The target is a thioredoxin family protein from Actinotalea fermentans.

Target sequence: MGSDGRVVLYVRAGCHLCATGREVVAGVTEELGVPFNEVDIDVSPSTRSLFGELVPAVTVDGVLVDHWRIDPMRLRRALAGSA

Starting nanobody, numbered sequentially along the chain: QVQLVETGGGLVQPGGSLRLSCTASGFTVEDSLLTWYRQAPGKQRELVAVIDRGSGRENYTDSVRGRFTISRDNTKNMVYLQMNSLKPEDTAVYYCNVAENGSWGQGTQVTVSS

In silico complex, binder last:
């Protein structure tokens, strides 16, 4: 569904950390009032090539912010954009 | 405040090598998730390599695995990308990025051409 969210969470079936990562990303994005998209890297060959060893990984505007144990404060700072 | 400066790009022939450097200030590279990206003209920016906080665990996109090596020097607060066996498809502007602050350098051009 033509989502233009700045935040993308990359996941894979059988990924033990992905549920926790999803909870973190959903919580931060809800707090900040922005959407996120979830992508299963195995149904998208280009994302599989890029993220195959990094799931769960979260990007903002195409840039890796964190992976595996996603820190909510890092994601929050990336979305705030403050220097 | 936070600054990243990439250096080391240039023109090389296929099969050649280059070492890119990223000089960091305003934060400590040891405590940071640092990445190298590249962007060729008309293409999407892509992740090349990552070095993780603390332990320094490395990961690479498949197209450069075995040819490129990311490393860091915590004493000098620098991150490197050693690029060996360069191919024309490696031609791009290369950027380092620190995830914790969302900071970028201005990039360094790598051109692999005969």
């Amino acid at each position: 569904m033509g989502s233009d969210g700045r935040v993308v969470l990359y996941v894979r079936a059988g990924c033990h950390l992905c549920a926790t990562g999803r909870e973190v990303v959903a919580g931060v994005t809800e707090e900040l009032g922005v959407p996120f998209n979830e992508v299963d890297i195995d149904v998208s060959p280009s994302t599989r090539s890029l993220f195959g060893e990094l799931v769960p990984a979260v990007t903002v505007d195409g840039v890796l912010v964190d992976h595996w144990r996603i820190d909510p404060m890092r994601l929050r700072r990336a979305l705030a954009g403050s220097a | 405040q936070v600054q990243l400066v990439e250096t080391g790009g240039g023109l090389v022939q296929p099969g050649g090598s280059l070492r890119l450097s990223c000089t960091a200030s305003g934060f400590t590279v040891e405590d940071s998730l640092l990445t190298w990206y590249r962007q060729a003209p008309g293409k999407q920016r892509e992740l090349v390599a990552v070095i993780d906080r603390g332990s320094g665990r490395e990961n690479y996109t498949d197209s450069v695995r075995g040819r490129f090596t990311i490393s860091r020097d915590n004493t000098k607060n620098m991150v490197y990308l050693q690029m060996n066996s360069l191919k024309p498809e490696d031609t791009a502007v290369y950027y380092c990025n620190v995830a914790e602050n969302g900071s970028w350098g201005q990039g360094t051009q790598v051109t692999v051409s005969s």

All structures and binding effects here are predictions from computer-modelled interfaces, not measurements.

## Step 1: T35W/D52H/N59W

T35W/D52H/N59W appears to impair predicted binding severely. In the parent sequence, T35 (CDR1) grazes target L64, while in CDR2, D52 grazes target H67 and W68 and N59 rests against E53 and L54. Three larger rings may crowd this surface, but the variant has no reliable pose to confirm it.

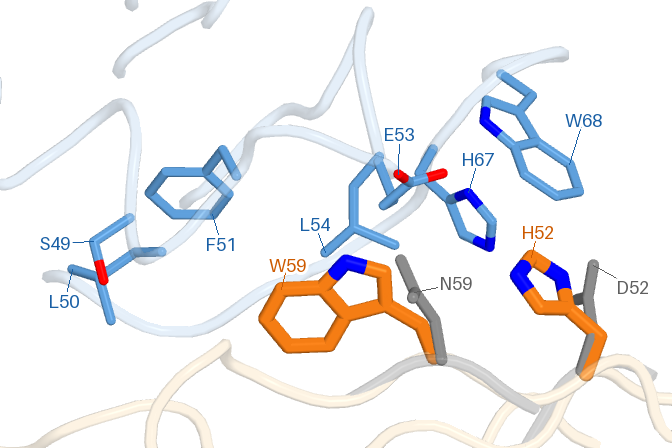
N59W and D52H overlaid on the parent pose near target E53, L54, H67 and W68, with old side chains gray, new ones orange and target residues blue. Each close-up shows one of several predicted models, with close polar atoms joined by dashes; the text follows the consensus of the predictions, so the two can differ.

## Step 2: R57I/N97I/E100W

Predicted consequence of R57I/N97I/E100W: weakened binding. R57 (CDR2) lies against target W68, N97 (CDR3) brushes V63, and E100 (CDR3) forms a salt bridge with R74. The hydrophobic replacements give up that charge pair, but the variant's placement is too uncertain to single out a cause.

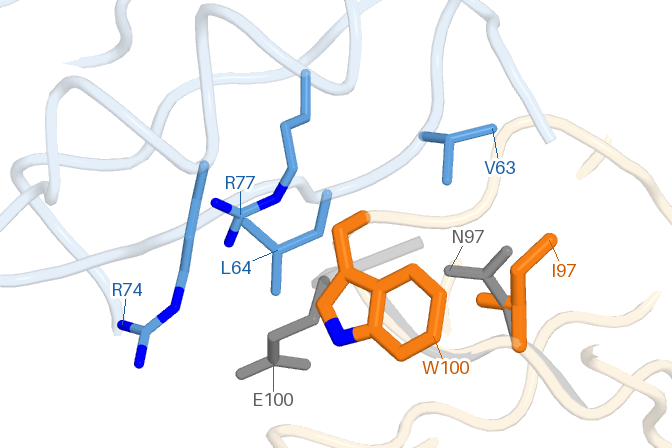
E100W and N97I overlaid on the parent pose near target V63, L64, R74 and R77.

## Step 3: D52N/R53K/R57W

D52N/R53K/R57W vs. the parent sequence: a large predicted advantage to the parent. R53 (CDR2) forms a salt bridge with target D66 while lying close to the like-charged R74. Lysine keeps the charge with a shorter reach, and both other mutations fall beside target W68. No dependable pose emerges to separate their effects.

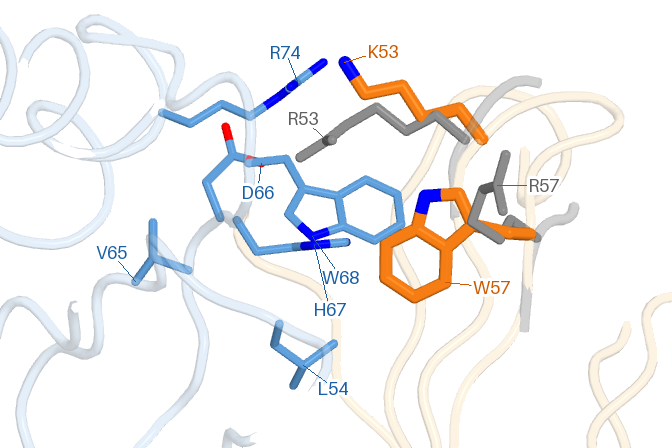
R57W and R53K overlaid on the parent pose near target D66, W68 and R74.

## Step 4: E58T

Judged against the parent sequence, E58T confers essentially no change in predicted binding. Neither side chain at this CDR2 position makes steady contact with the target. Binder D62 gains a contact with target S49 and N59 loses one with E53. The parent is kept.

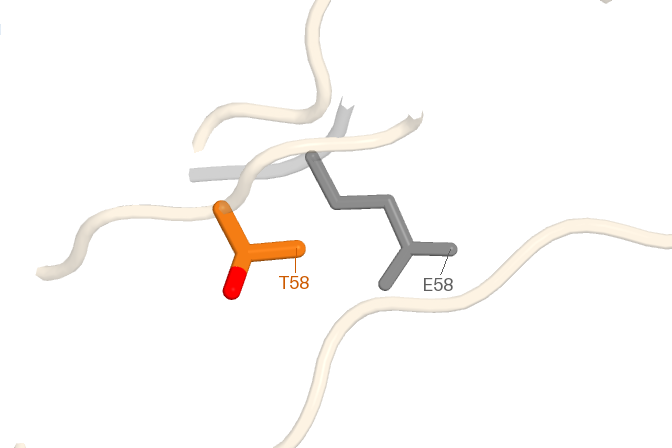
E58T, with no target residue close enough to draw.

## Step 5: V50F/D52N/R53K

V50F/D52N/R53K appears to impair predicted binding. V50 (CDR2) lightly touches target L54 and L64, where phenylalanine suits the chemistry but may not fit. The modelled pose is unreliable, and because D52N/R53K also featured in step 3, V50F cannot be blamed alone.

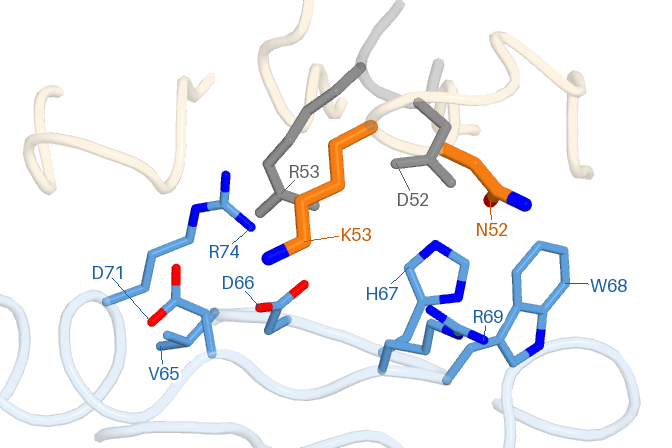
R53K and D52N overlaid on the parent pose near target D66, H67, W68 and R74.

## Step 6: D52R/R53P/G102N

Predicted consequence of D52R/R53P/G102N: weakened binding. The pose shifts, with R52 lying against target L54 and W68 and N102 (CDR3) just reaching S82. P53 loses steady contact, including the salt bridge to target D66, which may outweigh those gains.

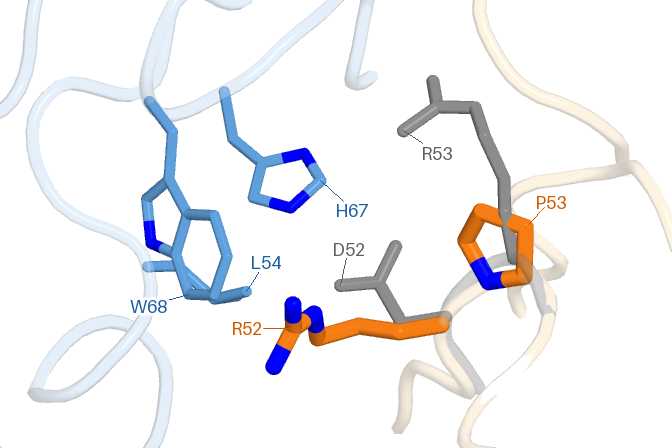
D52R and R53P near target L54, H67 and W68, with the old binder overlaid on the new pose.

## Step 7: N97D

N97D vs. the parent sequence: a large predicted advantage to the parent. N97 only brushes target V63, yet the similarly sized aspartate leaves the binder without a credible pose. A likely reason is the cost of stripping water from a charge beside a hydrophobic surface.

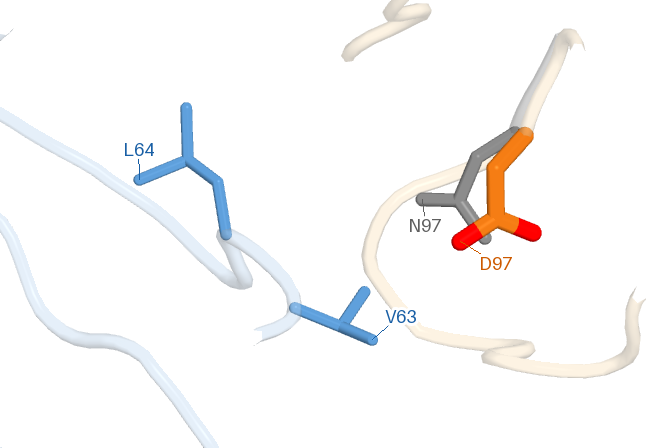
N97D near target V63 and L64.

## Step 8: L33A

Judged against the parent sequence, L33A confers diminished predicted binding. L33 (CDR1) sits against target H67. Alanine is probably too short to maintain that contact, though the variant's pose is uncertain.

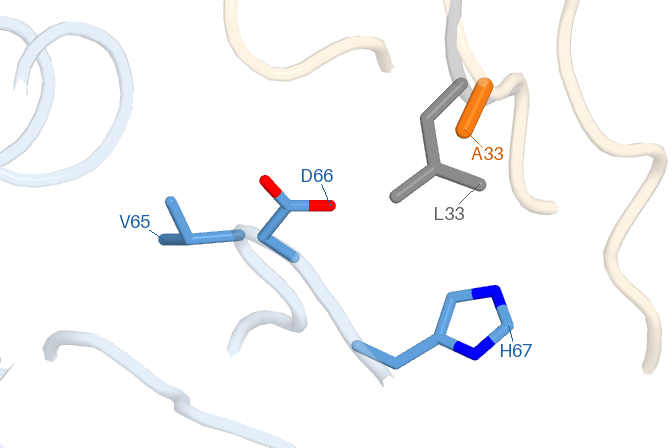
L33A overlaid on the parent pose near target V65, D66 and H67.

## Step 9: D52A

D52A appears to improve predicted binding greatly. Where aspartate only grazed target H67 and W68, alanine settles against W68. Framework L47 now meets target F51 and L64, and V50 meets L54, although the N59 contact with E53 and the A99 contact with V65 lapse. Removing an unpaired charge plausibly lets the hydrophobic surfaces close together. This variant becomes the parent.

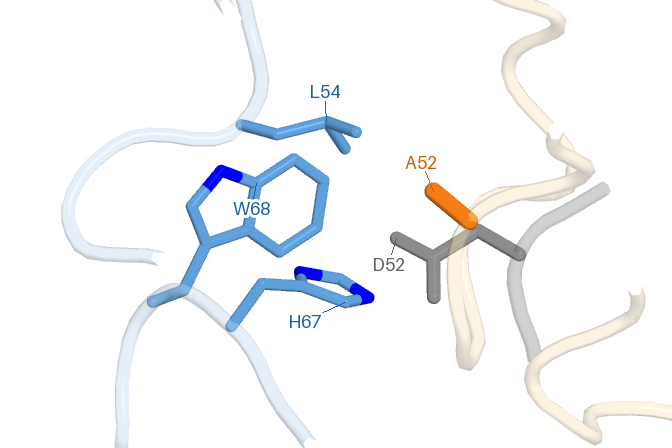
D52A near target L54, H67 and W68, with the old binder overlaid on the new pose.

## Step 10: R57M

Predicted consequence of R57M: preserved binding. In the current parent, R57 forms a salt bridge with target E53. Methionine trades it for nonpolar contact with E53, L54 and W68, suggesting that the charge is dispensable. The parent stays.

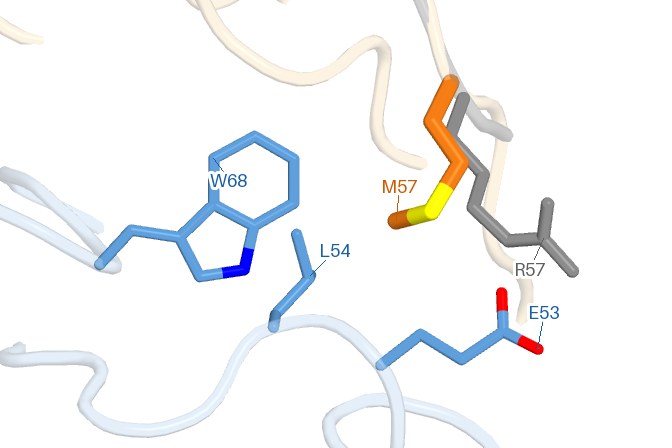
R57M near target E53, L54 and W68.

## Step 11: R57S/E58T/G102N

R57S/E58T/G102N vs. the parent sequence: predicted advantage to the variant. S57 gives up the bridge to target E53 and only skims W68, while T58 stays clear of the target. N102, unlike glycine, touches target G81 and hydrogen bonds to its backbone. That bond may help, but its contribution is not isolated. All three mutations carry forward.

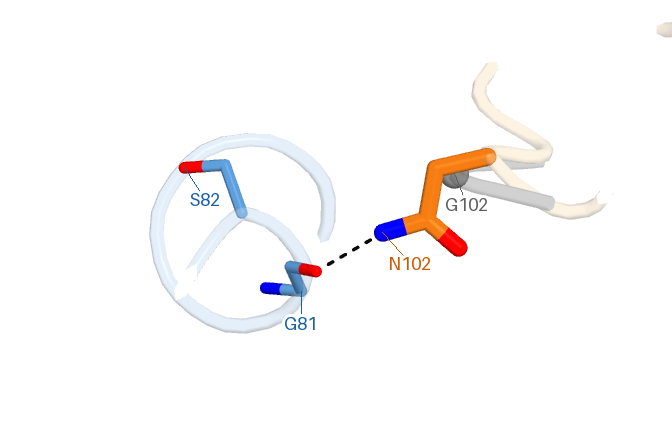
G102N near target G81 and S82.

## Step 12: A52T/R53T/S57L

Judged against the parent sequence, A52T/R53T/S57L confers sharply diminished predicted binding. T52 contacts target H67, and L57 covers E53, L54 and W68. T53, however, loses arginine's salt bridge to D66 and its contacts with H67 and R74. That loss may dominate, though added bulk at 52 or 57 could contribute.

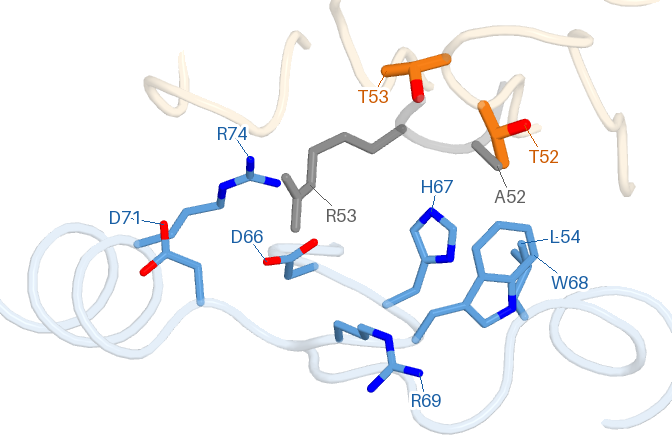
R53T and A52T near target D66, H67, W68 and R74.

## Step 13: L33F

L33F appears to impair predicted binding severely. L33 now rests on target L64, whereas phenylalanine spreads across L64, V65, D66 and H67. Meanwhile, binder L47 loses L64, and R53 stops leaning on H67 and changes its hydrogen bonding there. The ring seems to gain contact at its neighbors' expense.

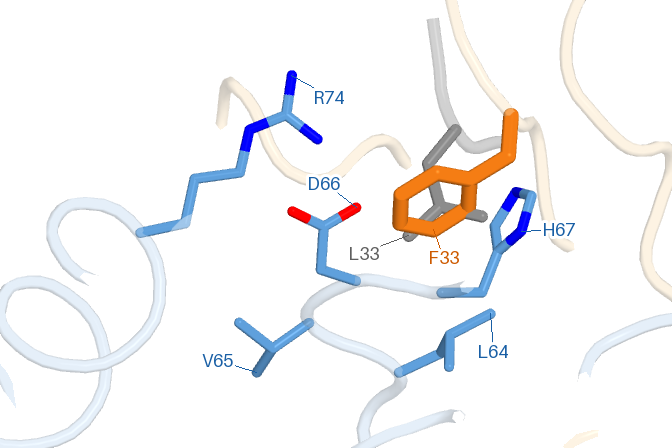
L33F near target L64, V65, D66 and H67.

## Step 14: L33T/A99V/E100P

Predicted consequence of L33T/A99V/E100P: strengthened binding. T33 exchanges leucine's contact with target L64 for contact and a hydrogen bond with H67. In CDR3, V99 lies against L64 and V65, where alanine only grazed L64. P100 stays against R74 but gives up glutamate's V65 contact and its salt bridge, by now with R77. Binder N59 also gains hydrogen bonds to the backbone of target G52 and E53. A closer fit may explain the gain, which belongs to the set as a whole. This variant becomes the parent.

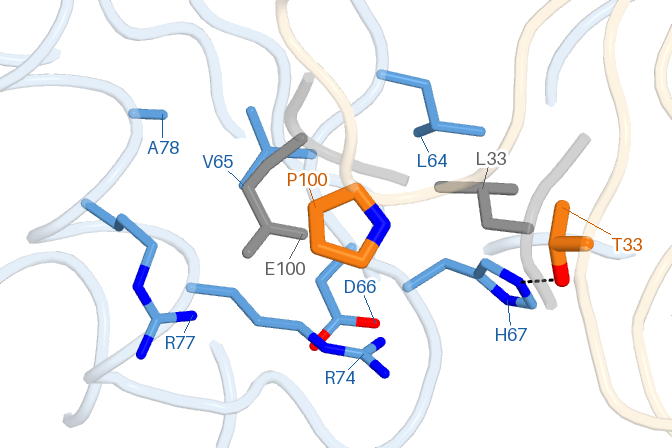
E100P and L33T near target L64, H67, R74 and R77.

## Step 15: T33K/R53H/V99L

T33K/R53H/V99L vs. the parent sequence: a large predicted advantage to the parent. The mutations replace the binder residues holding target H67, D66, L64 and V65. Lysine and leucine may be too long here, and histidine is a poor salt-bridge partner, but no trustworthy pose is available to test either idea.

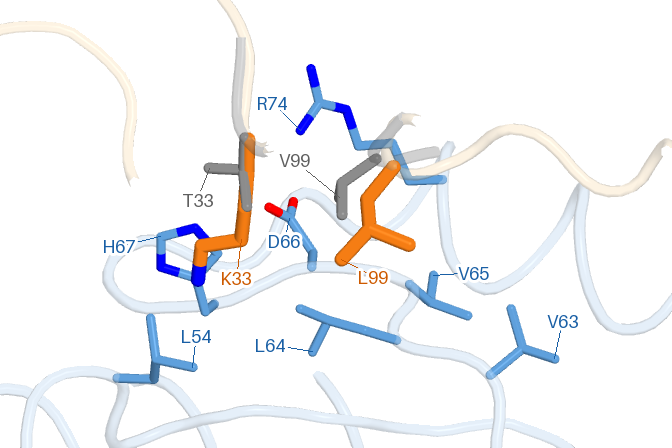
V99L and T33K overlaid on the parent pose near target L64, V65 and H67.

## Step 16: T58I

Judged against the parent sequence, T58I confers essentially no change in predicted binding. Both side chains only skim target E53, consistent with a tolerant, peripheral position. T58 stays.

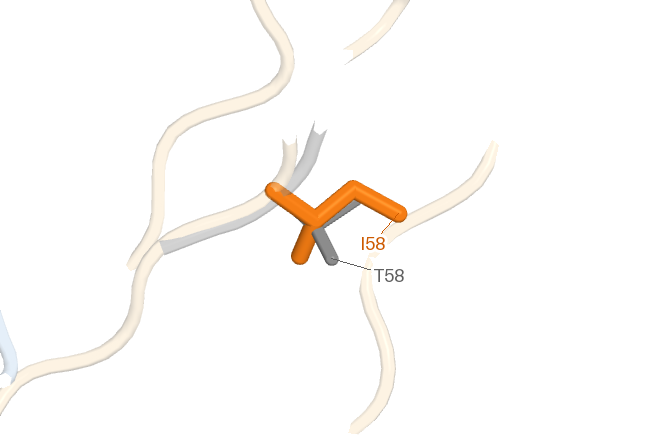
T58I, with no target residue close enough to draw.

## Step 17: R53P

R53P appears to impair predicted binding. Proline loses the salt bridge to target D66 and both the side-chain contact and the backbone hydrogen bond with H67. Binder N59 also swaps its hydrogen bonds to target G52 and E53 for one to S49. Arginine's contacts seem worth any repulsion from target R74, though proline may also distort the loop.

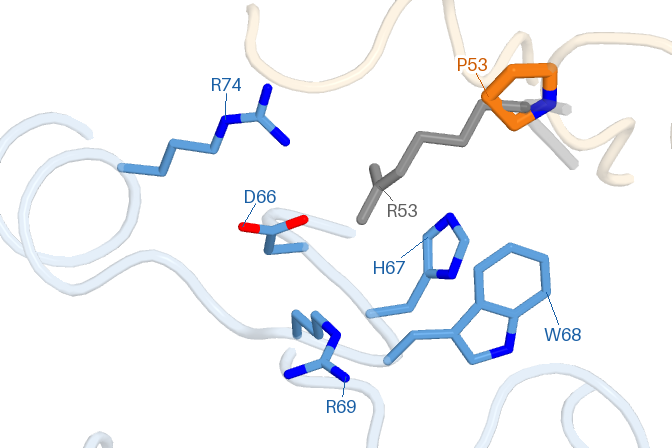
R53P near target D66, H67 and R74.

## Step 18: R53Y/S55T/N101Y

Predicted consequence of R53Y/S55T/N101Y: preserved binding. Y53 drops the bridge to target D66 but lies against H67 and W68 and removes the like charge near R74. T55 (CDR2) grazes W68 as serine did, and position 101 (CDR3) still makes no steady contact. Aromatic contact may therefore substitute for the salt bridge. The parent is kept.

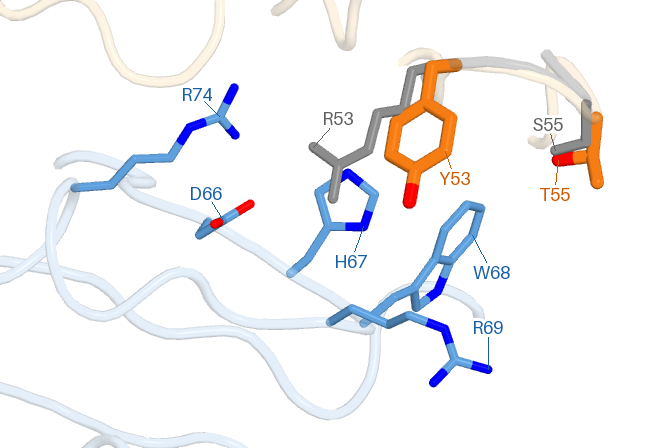
R53Y and S55T near target D66, H67, W68 and R74.

## Final design

The best design comes from step 14 and carries L33T/D52A/R57S/E58T/A99V/E100P/G102N. Its interface is modelled with confidence, and its predicted binding is far better than the start's.

Final sequence: QVQLVETGGGLVQPGGSLRLSCTASGFTVEDSTLTWYRQAPGKQRELVAVIARGSGSTNYTDSVRGRFTISRDNTKNMVYLQMNSLKPEDTAVYYCNVVPNNSWGQGTQVTVSS

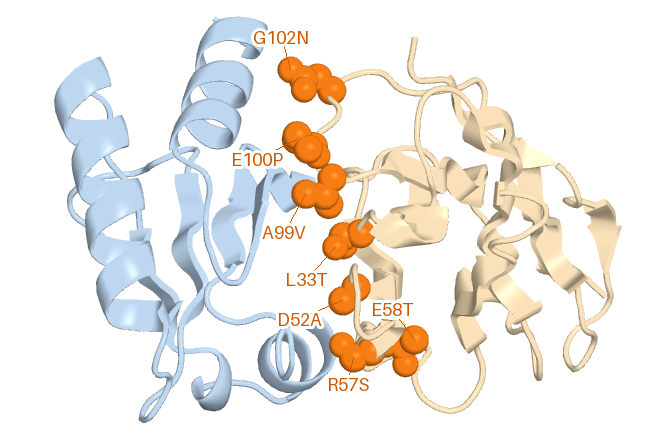
The final complex, with the target pale blue, the binder pale orange and side chains that differ from the start as orange spheres.

## What the target wants

The predictions favor closely fitted nonpolar cover for the target's V63–L64–V65 strand and nearby L50, F51 and L54. Binder Y37, L47, V50, V99 and W104 supply it, with P100 resting against target R74. Around this core, Y37 hydrogen bonds to the backbone of target L64, while binder N59, Y60 and R65 do so along the stretch from S49 to E53.

At target D66, H67 and W68, the models favor a small, uncharged residue at binder 52, where alanine gives the clearest single gain. Position 33 suits a moderate side chain, with threonine able to hydrogen bond to H67. Position 53 needs enough reach to engage the target, through arginine or possibly tyrosine. Position 58 is tolerant, and salt bridges from 57 and 100 appear dispensable.

The predictions argue against aspartate at 52 or 97, alanine or phenylalanine at 33, and proline at 53. They also caution against adding bulk just to gain contact, since a larger side chain can disturb neighbors that already fit.